# Changing a nanobody's side chains against a DUF1476 protein

The target was a DUF1476 domain-containing protein from Pseudomonadota: MSSFDERKNALETKFVLDAAKEFKVAAKRNKALGLWVADIIGHTDPDKYALEVIASDMEEAGDDDVFRKVKSDLATAGADISDEAIREKMAALLSEARTSVYESE

The starting binder was a nanobody, numbered here sequentially along its chain: QVQLQESGGGLVQPGSSLRLSCAASGFISPDHLMAWVRQAPGKGPEWVSSISWELPVAWYATSVKGRFSISRDNPSKTLYLQMNSLRPEDSAVYYCARFHLFDDNDDDFYRGQGTQVTVSS

Predicted complex (target, then binder):
Amino acid sequence: MSSFDERKNALETKFVLDAAKEFKVAAKRNKALGLWVADIIGHTDPDKYALEVIASDMEEAGDDDVFRKVKSDLATAGADISDEAIREKMAALLSEARTSVYESE
Amino acid sequence: QVQLQESGGGLVQPGSSLRLSCAASGFISPDHLMAWVRQAPGKGPEWVSSISWELPVAWYATSVKGRFSISRDNPSKTLYLQMNSLRPEDSAVYYCARFHLFDDNDDDFYRGQGTQVTVSS
């Protein structure tokens, strides 16, 4: 196997890996958000709830579907959490997730 | 050792359908996701779709939602991508990949060699 073939294979692997990392960042943020909400609402199965939050990020680009789900679930549980507080938590958790995925290399 | 092999690509006309397959060898755990990523000439890589290996949960890029459907057959370790209503902008090399959703270690990342899909009249 030539060194040219090895370099081409490594470059293609990096391309595919980089595309997957942005998906992982979003999923890790949504898991952390779900666990945070599950604690607030006293959900009996926090891991299941976190998966529901991850799954909710399927319908639109960005995170508006996730925001609406979390806001609705908090409101249903009677939690007094403002839209601003939810958005701030989402942004902080996204920053943490991005650092974890990209700087763990 | 995990190996992935895509198949099912080809040259088709706009509006046609194709089904891509990805045969996996080696271990796949419930914590893994399988994904399709594509790369068109002159463009960066684009994530297309992912599916949980254990749960019936799938994700799609906005550009393909409603047209593409990802599925899996766990006993045969095969991943599928059903592509309907194909457009010229769907032309790309399609790669399947396996990665751990929450593990930051890139060493547990595998991809196939890719299969070419070309949509032109």
């Amino acid at each position: 196997m030539s060194s040219f073939d090895e370099r081409k294979n490594a470059l293609e692997t990096k391309f595919v890996l980089d595309a997957a990392k942005e998906f992982k960042v979003a999923a890790k943020r949504n898991k952390a958000l779900g666990l945070w909400v599950a604690d607030i609402i006293g959900h009996t199965d926090p891991d299941k709830y976190a998966l529901e939050v991850i799954a909710s990020d399927m319908e639109e680009a960005g995170d508006d579907d996730v925001f609406r789900k979390v806001k609705s679930d908090l409101a249903t549980a009677g939690a007094d959490i403002s839209d601003e507080a939810i958005r701030e938590k989402m942004a902080a958790l996204l920053s943490e997730a991005r650092t974890s995925v990209y700087e763990s290399e | 050792q995990v190996q992935l092999q895509e198949s099912g690509g080809g040259l088709v006309q706009p509006g046609s359908s194709l089904r891509l397959s990805c045969a996996a060898s080696g271990f796949i755990s419930p914590d893994h996701l399988m994904a399709w990523v594509r790369q068109a000439p002159g463009k960066g890589p684009e994530w297309v779709s992912s599916i949980s290996w254990e749960l019936p949960v799938a994700w799609y890029a906005t550009s393909v939602k409603g047209r593409f459907s990802i599925s899996r057959d766990n006993p045969s370790k095969t991943l599928y991508l059903q592509m309907n209503s194909l457009r010229p902008e769907d032309s790309a090399v399609y790669y399947c990949a396996r990665f751990h959703l929450f593990d930051d270690n890139d060493d547990d990342f595998y991809r196939g060699q890719g299969t070419q899909v070309t949509v032109s009249s």

The site was largely helical. The binder's framework covered target Phe15, Val16 and Ala19, while its CDR2 loop reached target Leu51, Ile54, Ala55 and Met58. Binder Leu33, Trp47, Ser50, Trp59 and Phe99 surrounded target Phe23, and the CDR3 loop met target Leu17, Lys24, Lys28 and Lys31.

All structures and binding outcomes here were computed, and none was tested experimentally.

## Leu55→Ile, Ala97→Leu and Asp106→His

The prediction for this variant was essentially no change in binding. Ile55 kept the contact with target Leu51, and the larger Leu97 rested more fully on target Val16. Position 106 left target Leu17 for Glu105 and the backbone of Ser104. The starting design was kept.

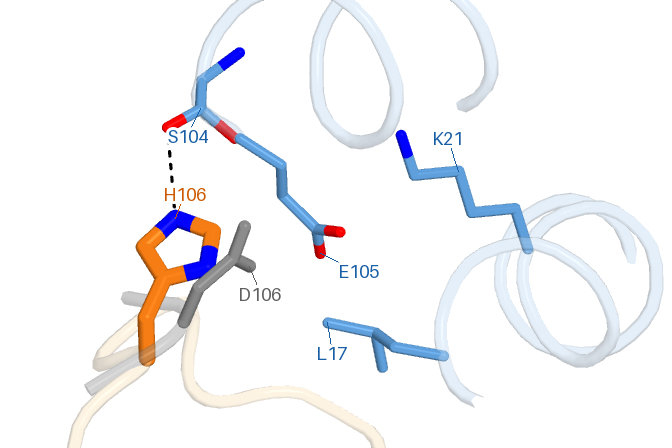
Asp106→His is shown with the old side chain gray, the new one orange, and target Leu17, Lys21, Ser104 and Glu105 blue. Only one of the repeated predictions is pictured each time, with dashes for its possible hydrogen bonds; a bond that most other predictions lack is treated as absent in the text.

## Ala58→Pro, Asp106→Asn and Phe109→Asp

For this variant, modeled binding stayed about the same. Asp109 gave up phenylalanine's contacts with target Thr13 and Val16 but formed a salt bridge to target Lys24, to which Asn106 also hydrogen-bonded. Position 58 remained peripheral. Polar gains may have offset lost packing, and the changes were set aside.

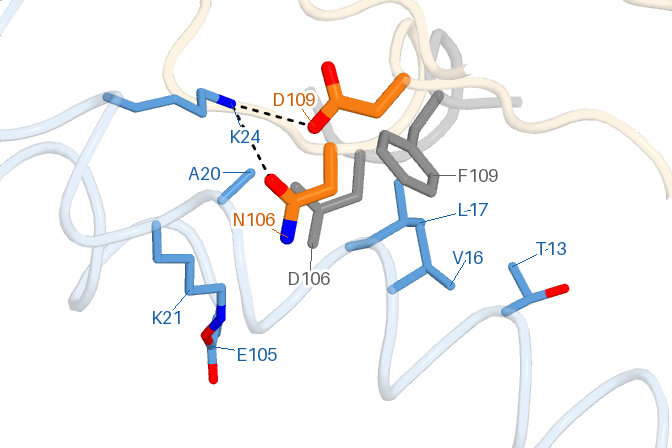
Phe109→Asp and Asp106→Asn are shown with target Thr13, Val16, Leu17 and Lys24.

## Phe99→Pro, Asp103→Asn and Asp106→Ala

Carrying these changes, the nanobody was predicted to bind more weakly than the start, and they were dropped. Phe99 had covered target Ala20, Phe23 and Lys24, but the variant could not be placed reliably. Proline may have cost packing or distorted CDR3, although two negative charges also disappeared.

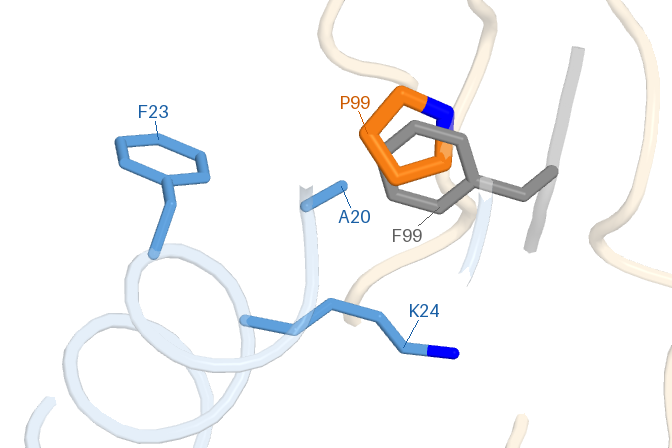
Phe99→Pro is shown with target Ala20, Phe23 and Lys24.

## Leu33→Thr, Glu54→Gly and Phe109→Asp

With these changes, the binder was predicted to bind far more tightly and became the best design so far. Thr33 drew back from target Phe23, Gly54 stayed outside the interface, and Asp109 retained only target Leu17. Meanwhile, binder Leu101 gained target Lys24, and binder Phe102 gained target Ala27. Smaller side chains may have let CDR3 settle, though no single change could be credited.

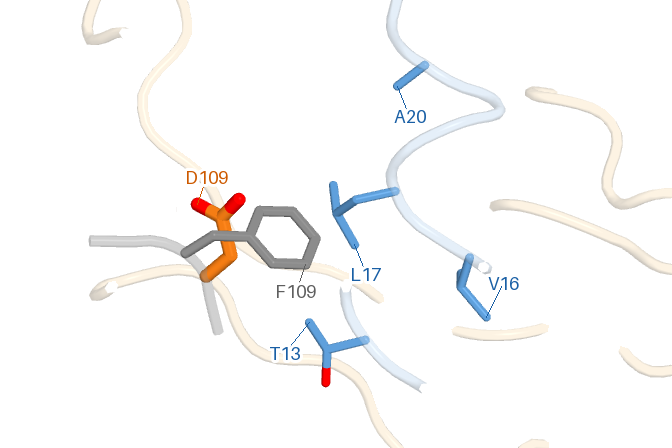
Phe109→Asp is shown with target Thr13, Val16, Leu17 and Ala20.

## Thr33→Val, Ala97→Phe and Asp106→Tyr

The expected effect was weaker binding than the best design so far, which was retained. Position 97 shifted from target Leu17 to Ala20, Tyr106 reached target Leu17, and Val33 still only grazed target Phe23. Binder Leu101 lost target Lys24, suggesting that the added rings displaced CDR3.

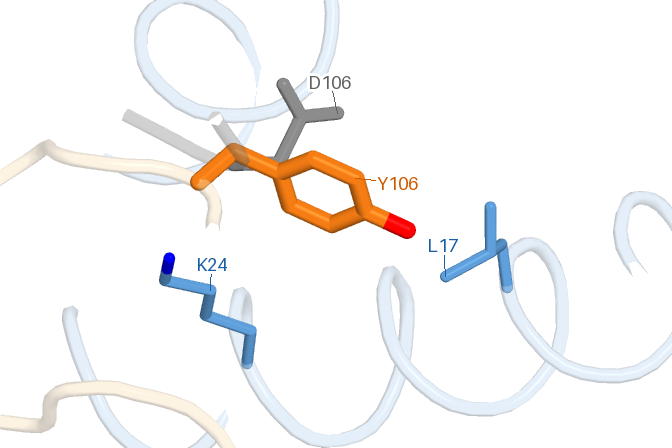
Asp106→Tyr is shown with target Leu17 and Lys24, the old binder overlaid on the new pose.

## Ile28→Thr and Ser52→Ile

The binding prediction for this pair was a gain, and both were carried forward. Ser52 had made no lasting contact, whereas Ile52 lay against target Phe23, a natural partner for a hydrophobic side chain. Binder Trp59 added a hydrogen bond to the backbone of target Asp57. Position 28 remained outside the interface.

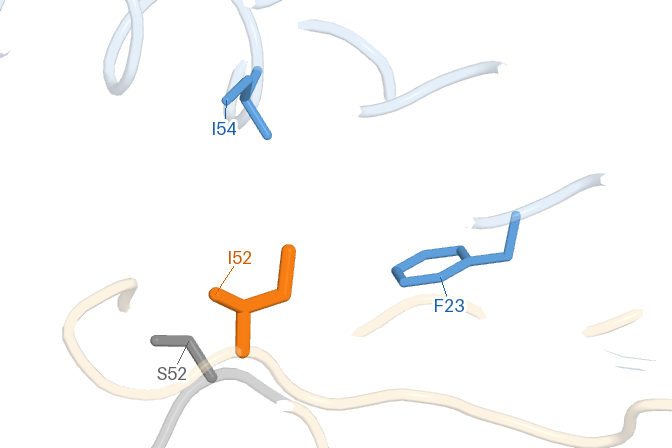
Ser52→Ile is shown with target Phe23 and Ile54.

## Leu55→Ile, Phe99→Leu and Asp103→Ser

For this variant, computed binding was little altered, so it was not adopted. Ile55 extended from target Leu51 to Ile54 and Ala55, while Leu99 kept only target Ala20 and Ser103 made no lasting contact. A salt bridge to target Lys24 appeared as those to target Lys14 and Lys28 vanished, plausibly an even trade.

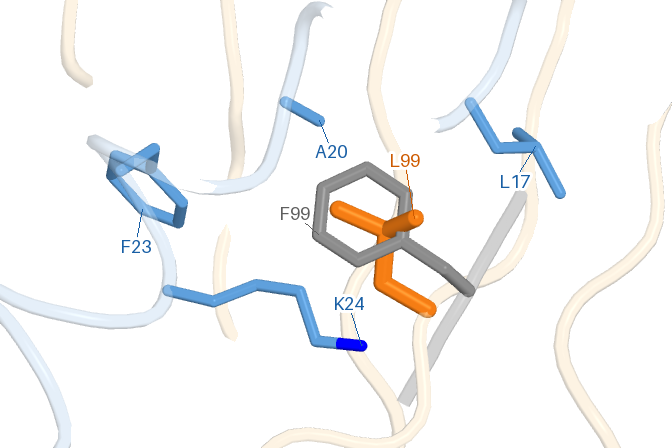
Phe99→Leu is shown with target Leu17, Ala20, Phe23 and Lys24.

## Thr28→Ile, Ile52→Ser and Asp109→Leu

Carrying this set, the nanobody was predicted to be a far weaker binder, and the set was rejected. Returning to Ser52 removed a contact with target Phe23, and binder Trp47 slid from target Ala19 and Ala20 toward Met58. Leu109 settled against target Leu17, apparently without compensating.

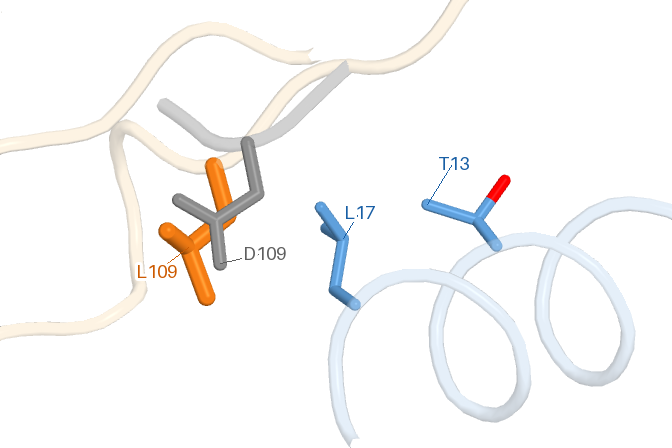
Asp109→Leu is shown with target Thr13 and Leu17.

## Phe99→Met

Once Phe99→Met was made, the modeled binder held the target more loosely, so phenylalanine stayed. Methionine preserved contacts with target Leu17, Ala20 and Lys24 but lost Phe23, and binder Trp47 and Ala97 also lost packing. A flexible, unbranched chain may have supported this region less well than the ring.

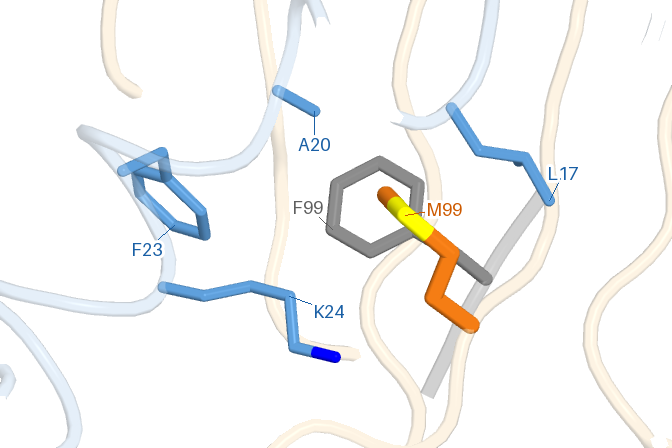
Phe99→Met is shown with target Leu17, Ala20, Phe23 and Lys24.

## Phe102→Asp

The predicted effect of Phe102→Asp was weaker binding, and it was discarded. The ring had lain across target Ala27, Lys28, Lys31 and Ile54, whereas aspartate merely brushed the lysines and formed no salt bridge. Lysine has a long hydrocarbon stem, so this patch probably rewarded nonpolar coverage over an opposite charge.

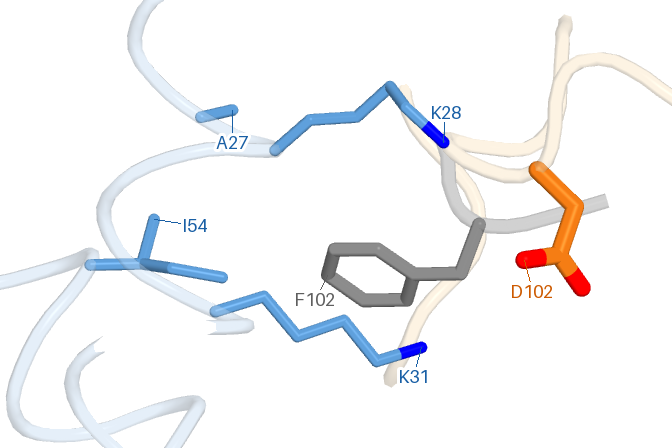
Phe102→Asp is shown with target Ala27, Lys28, Lys31 and Ile54.

## Thr28→Ile, Thr33→Ala and Leu55→Ile

The computed verdict was no appreciable change, and nothing was carried forward. Ile55 again added target Ile54 and Ala55, while Ala33, like threonine, only skimmed target Phe23. Tolerance of Ile28, still outside the interface, hinted that position 52 had mattered more in their earlier joint gain.

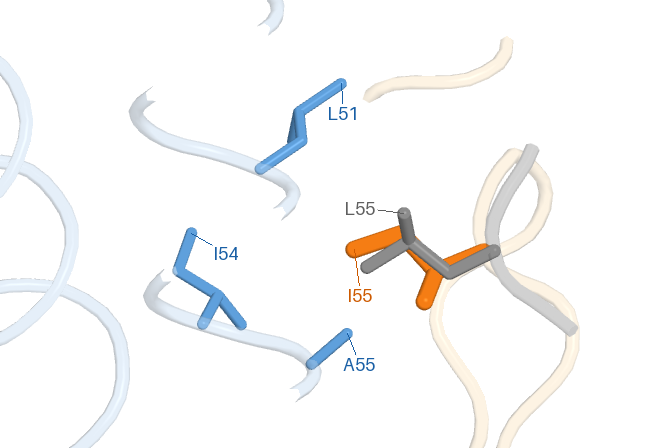
Leu55→Ile is shown with target Leu51, Ile54 and Ala55.

## Trp59→Leu and Asp106→Tyr

For this pair, predicted binding deteriorated sharply, and both were dropped. Leu59 still met target Phe23 and Met58 but lost Ile54 and, lacking tryptophan's ring NH, the hydrogen bond to target Asp57. Tyr106 gave up a salt bridge to target Lys14. Either change could have contributed.

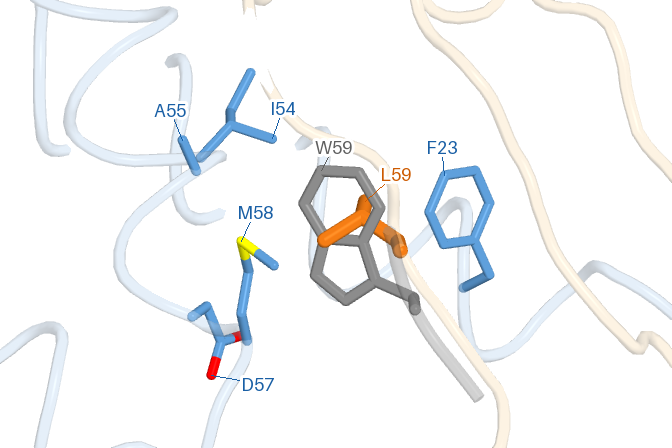
Trp59→Leu is shown with target Phe23, Ile54, Asp57 and Met58.

## Ala58→Gly and Asp106→Asn

Carrying these changes, the binder was predicted to roughly match the best design so far, which stayed. Gly58 lost a marginal contact with target Met58, and Asn106 lost the salt bridge to target Lys14. That bridge therefore seemed dispensable, pointing toward Trp59→Leu in the preceding loss, although Tyr106 could also have hurt.

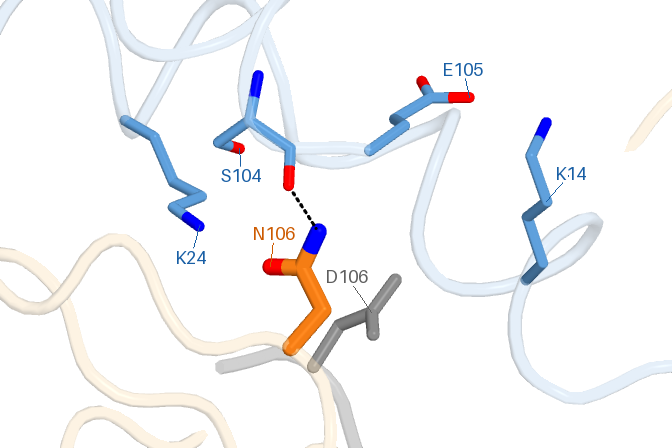
Asp106→Asn is shown with target Lys14, Lys24, Ser104 and Glu105.

## Leu101→Tyr

With Leu101→Tyr, the binder was expected to bind far more loosely, so leucine was kept. Leucine had fitted among target Phe23, Lys24 and Ala27, while tyrosine kept only Ala27 and reached target Ile54. Binder Trp47, Ala97 and Phe99 also lost contacts, suggesting that the larger, more polar side chain disturbed the wider fit.

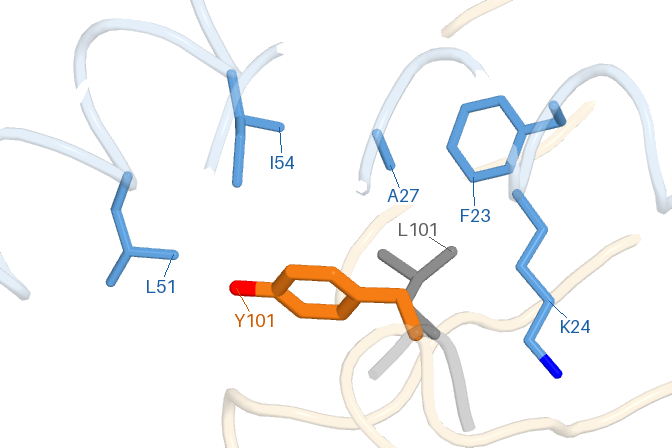
Leu101→Tyr is shown with target Phe23, Lys24, Ala27 and Ile54.

## Thr33→Ile and Ile52→Trp

The modeled effect of this pair was weaker binding, and neither was retained. Ile33 remained at the fringe of target Phe23, while position 52 exchanged that ring for target Leu51. Tryptophan was perhaps too large for the space isoleucine had filled.

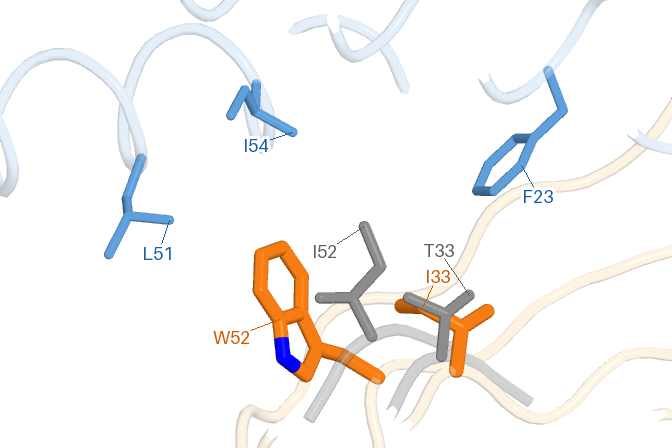
Ile52→Trp and Thr33→Ile are shown with target Phe23, Leu51 and Ile54.

## Ser50→Trp and Asp106→Trp

The binding prediction was a large loss, and the variant was rejected. Ser50 had sat against target Phe23, and Asp106 had paired with target Lys14. No dependable arrangement of the new complex emerged, so crowding around target Phe23 remained only a plausible explanation.

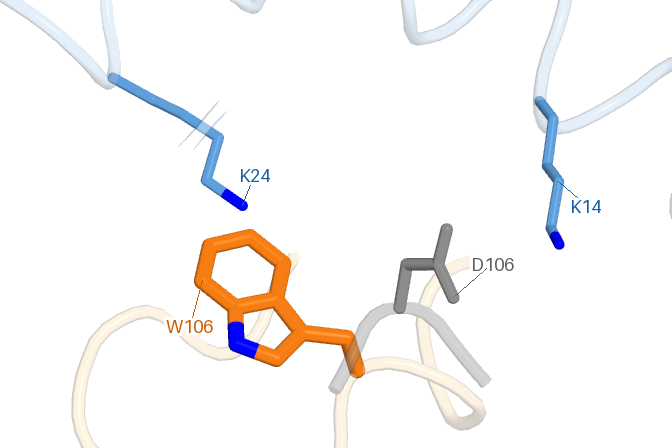
Asp106→Trp is shown with target Lys14 and Lys24, the variant overlaid on the earlier design's pose.

## Leu55→Val, Phe99→Leu and His100→Lys

For this variant, predicted binding improved, making it the best design so far. Val55 touched target Leu51 and Ala55, while Leu99 kept target Ala20 and Lys24 but released Leu17 and Phe23. The backbones of binder Lys100 and Leu101 hydrogen-bonded to target Lys24 and Lys28, respectively, and binder Asp109 formed a salt bridge to target Lys24. Leu99 had already appeared in a neutral variant with some of these bonds, so the benefit may have depended on the combination.

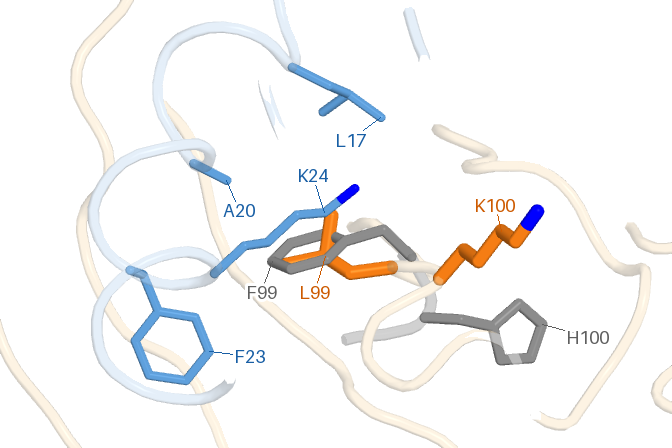
Phe99→Leu and His100→Lys are shown with target Leu17, Ala20, Phe23 and Lys24.

## Ala58→Arg and Ala97→Asp

Carrying this pair, the nanobody was predicted to bind far more weakly, and both were discarded. Arg58 made no lasting contact, while position 97 moved from target Leu17 to Val16, placing a charge against nonpolar surface, probably at a cost. Binder Ile52 lost target Phe23, and binder Lys100 lost its backbone hydrogen bond.

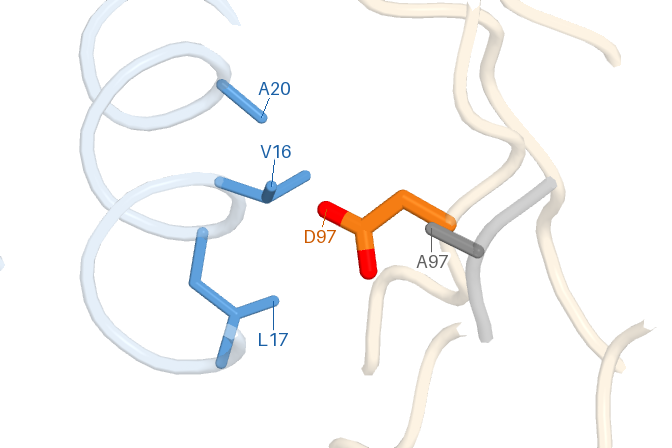
Ala97→Asp is shown with target Val16, Leu17 and Ala20.

## Trp53→Pro

Once Trp53→Pro was made, the binder was predicted to bind more tightly, and the change was kept. Neither residue consistently touched the target, so contacts did not explain the gain. Proline restricts the backbone and may have steadied CDR2.

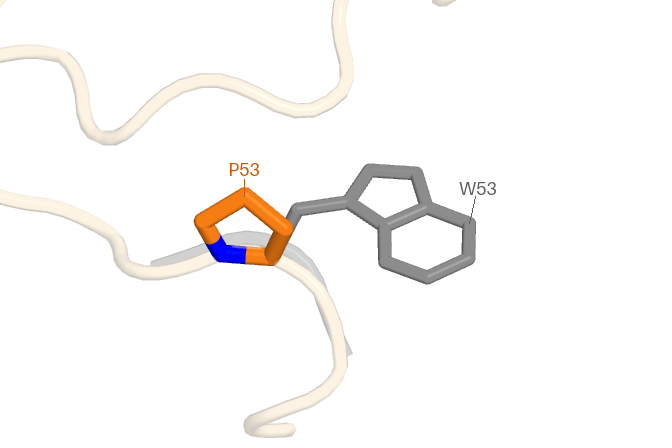
Trp53→Pro is shown with no target residue near enough to draw.

## The resulting design

The Trp53→Pro variant was the best overall, with far better predicted binding than the start and a confidently modeled interface. It also carried Ile28→Thr, Leu33→Thr, Ser52→Ile, Glu54→Gly, Leu55→Val, Phe99→Leu, His100→Lys and Phe109→Asp.

Its sequence was: QVQLQESGGGLVQPGSSLRLSCAASGFTSPDHTMAWVRQAPGKGPEWVSSIIPGVPVAWYATSVKGRFSISRDNPSKTLYLQMNSLRPEDSAVYYCARLKLFDDNDDDDYRGQGTQVTVSS

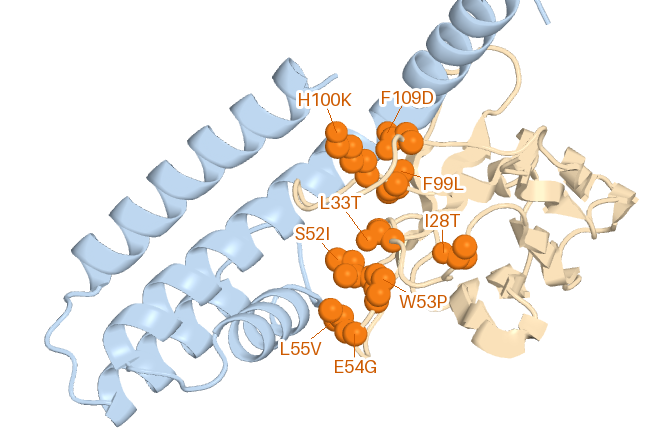
The final complex is shown with the target pale blue, the binder pale orange, and side chains differing from the start as orange spheres.

## What this target wants from a binder

The predictions favored a closely fitted, mostly hydrophobic surround for target Phe23, built from binder Trp47, a small Ser50, an aliphatic Ile52 and Trp59, which also supplied a hydrogen bond. Binder Val37, Pro45, Tyr95 and a small, nonpolar Ala97 covered the target's Phe15 to Leu17 stretch, while Val55 and Val57 met the patch around target Ala55.

In CDR3, they favored leucine or phenylalanine at 99, leucine at 101 and phenylalanine at 102. Target Lys24 and Lys28 were met by the loop's backbone and by binder Asp109 and Asp103, while binder Arg111 paired with target Glu12. Away from the contacts, proline was preferred to tryptophan at 53.

The clearest binder residues to avoid were Met99, Tyr101 and Asp102, each predicted to weaken binding on its own. Tryptophan at 50 or 52, leucine at 59, aspartate or phenylalanine at 97, proline at 99, tyrosine or tryptophan at 106 and leucine at 109 were also suspect, though seen only alongside other changes.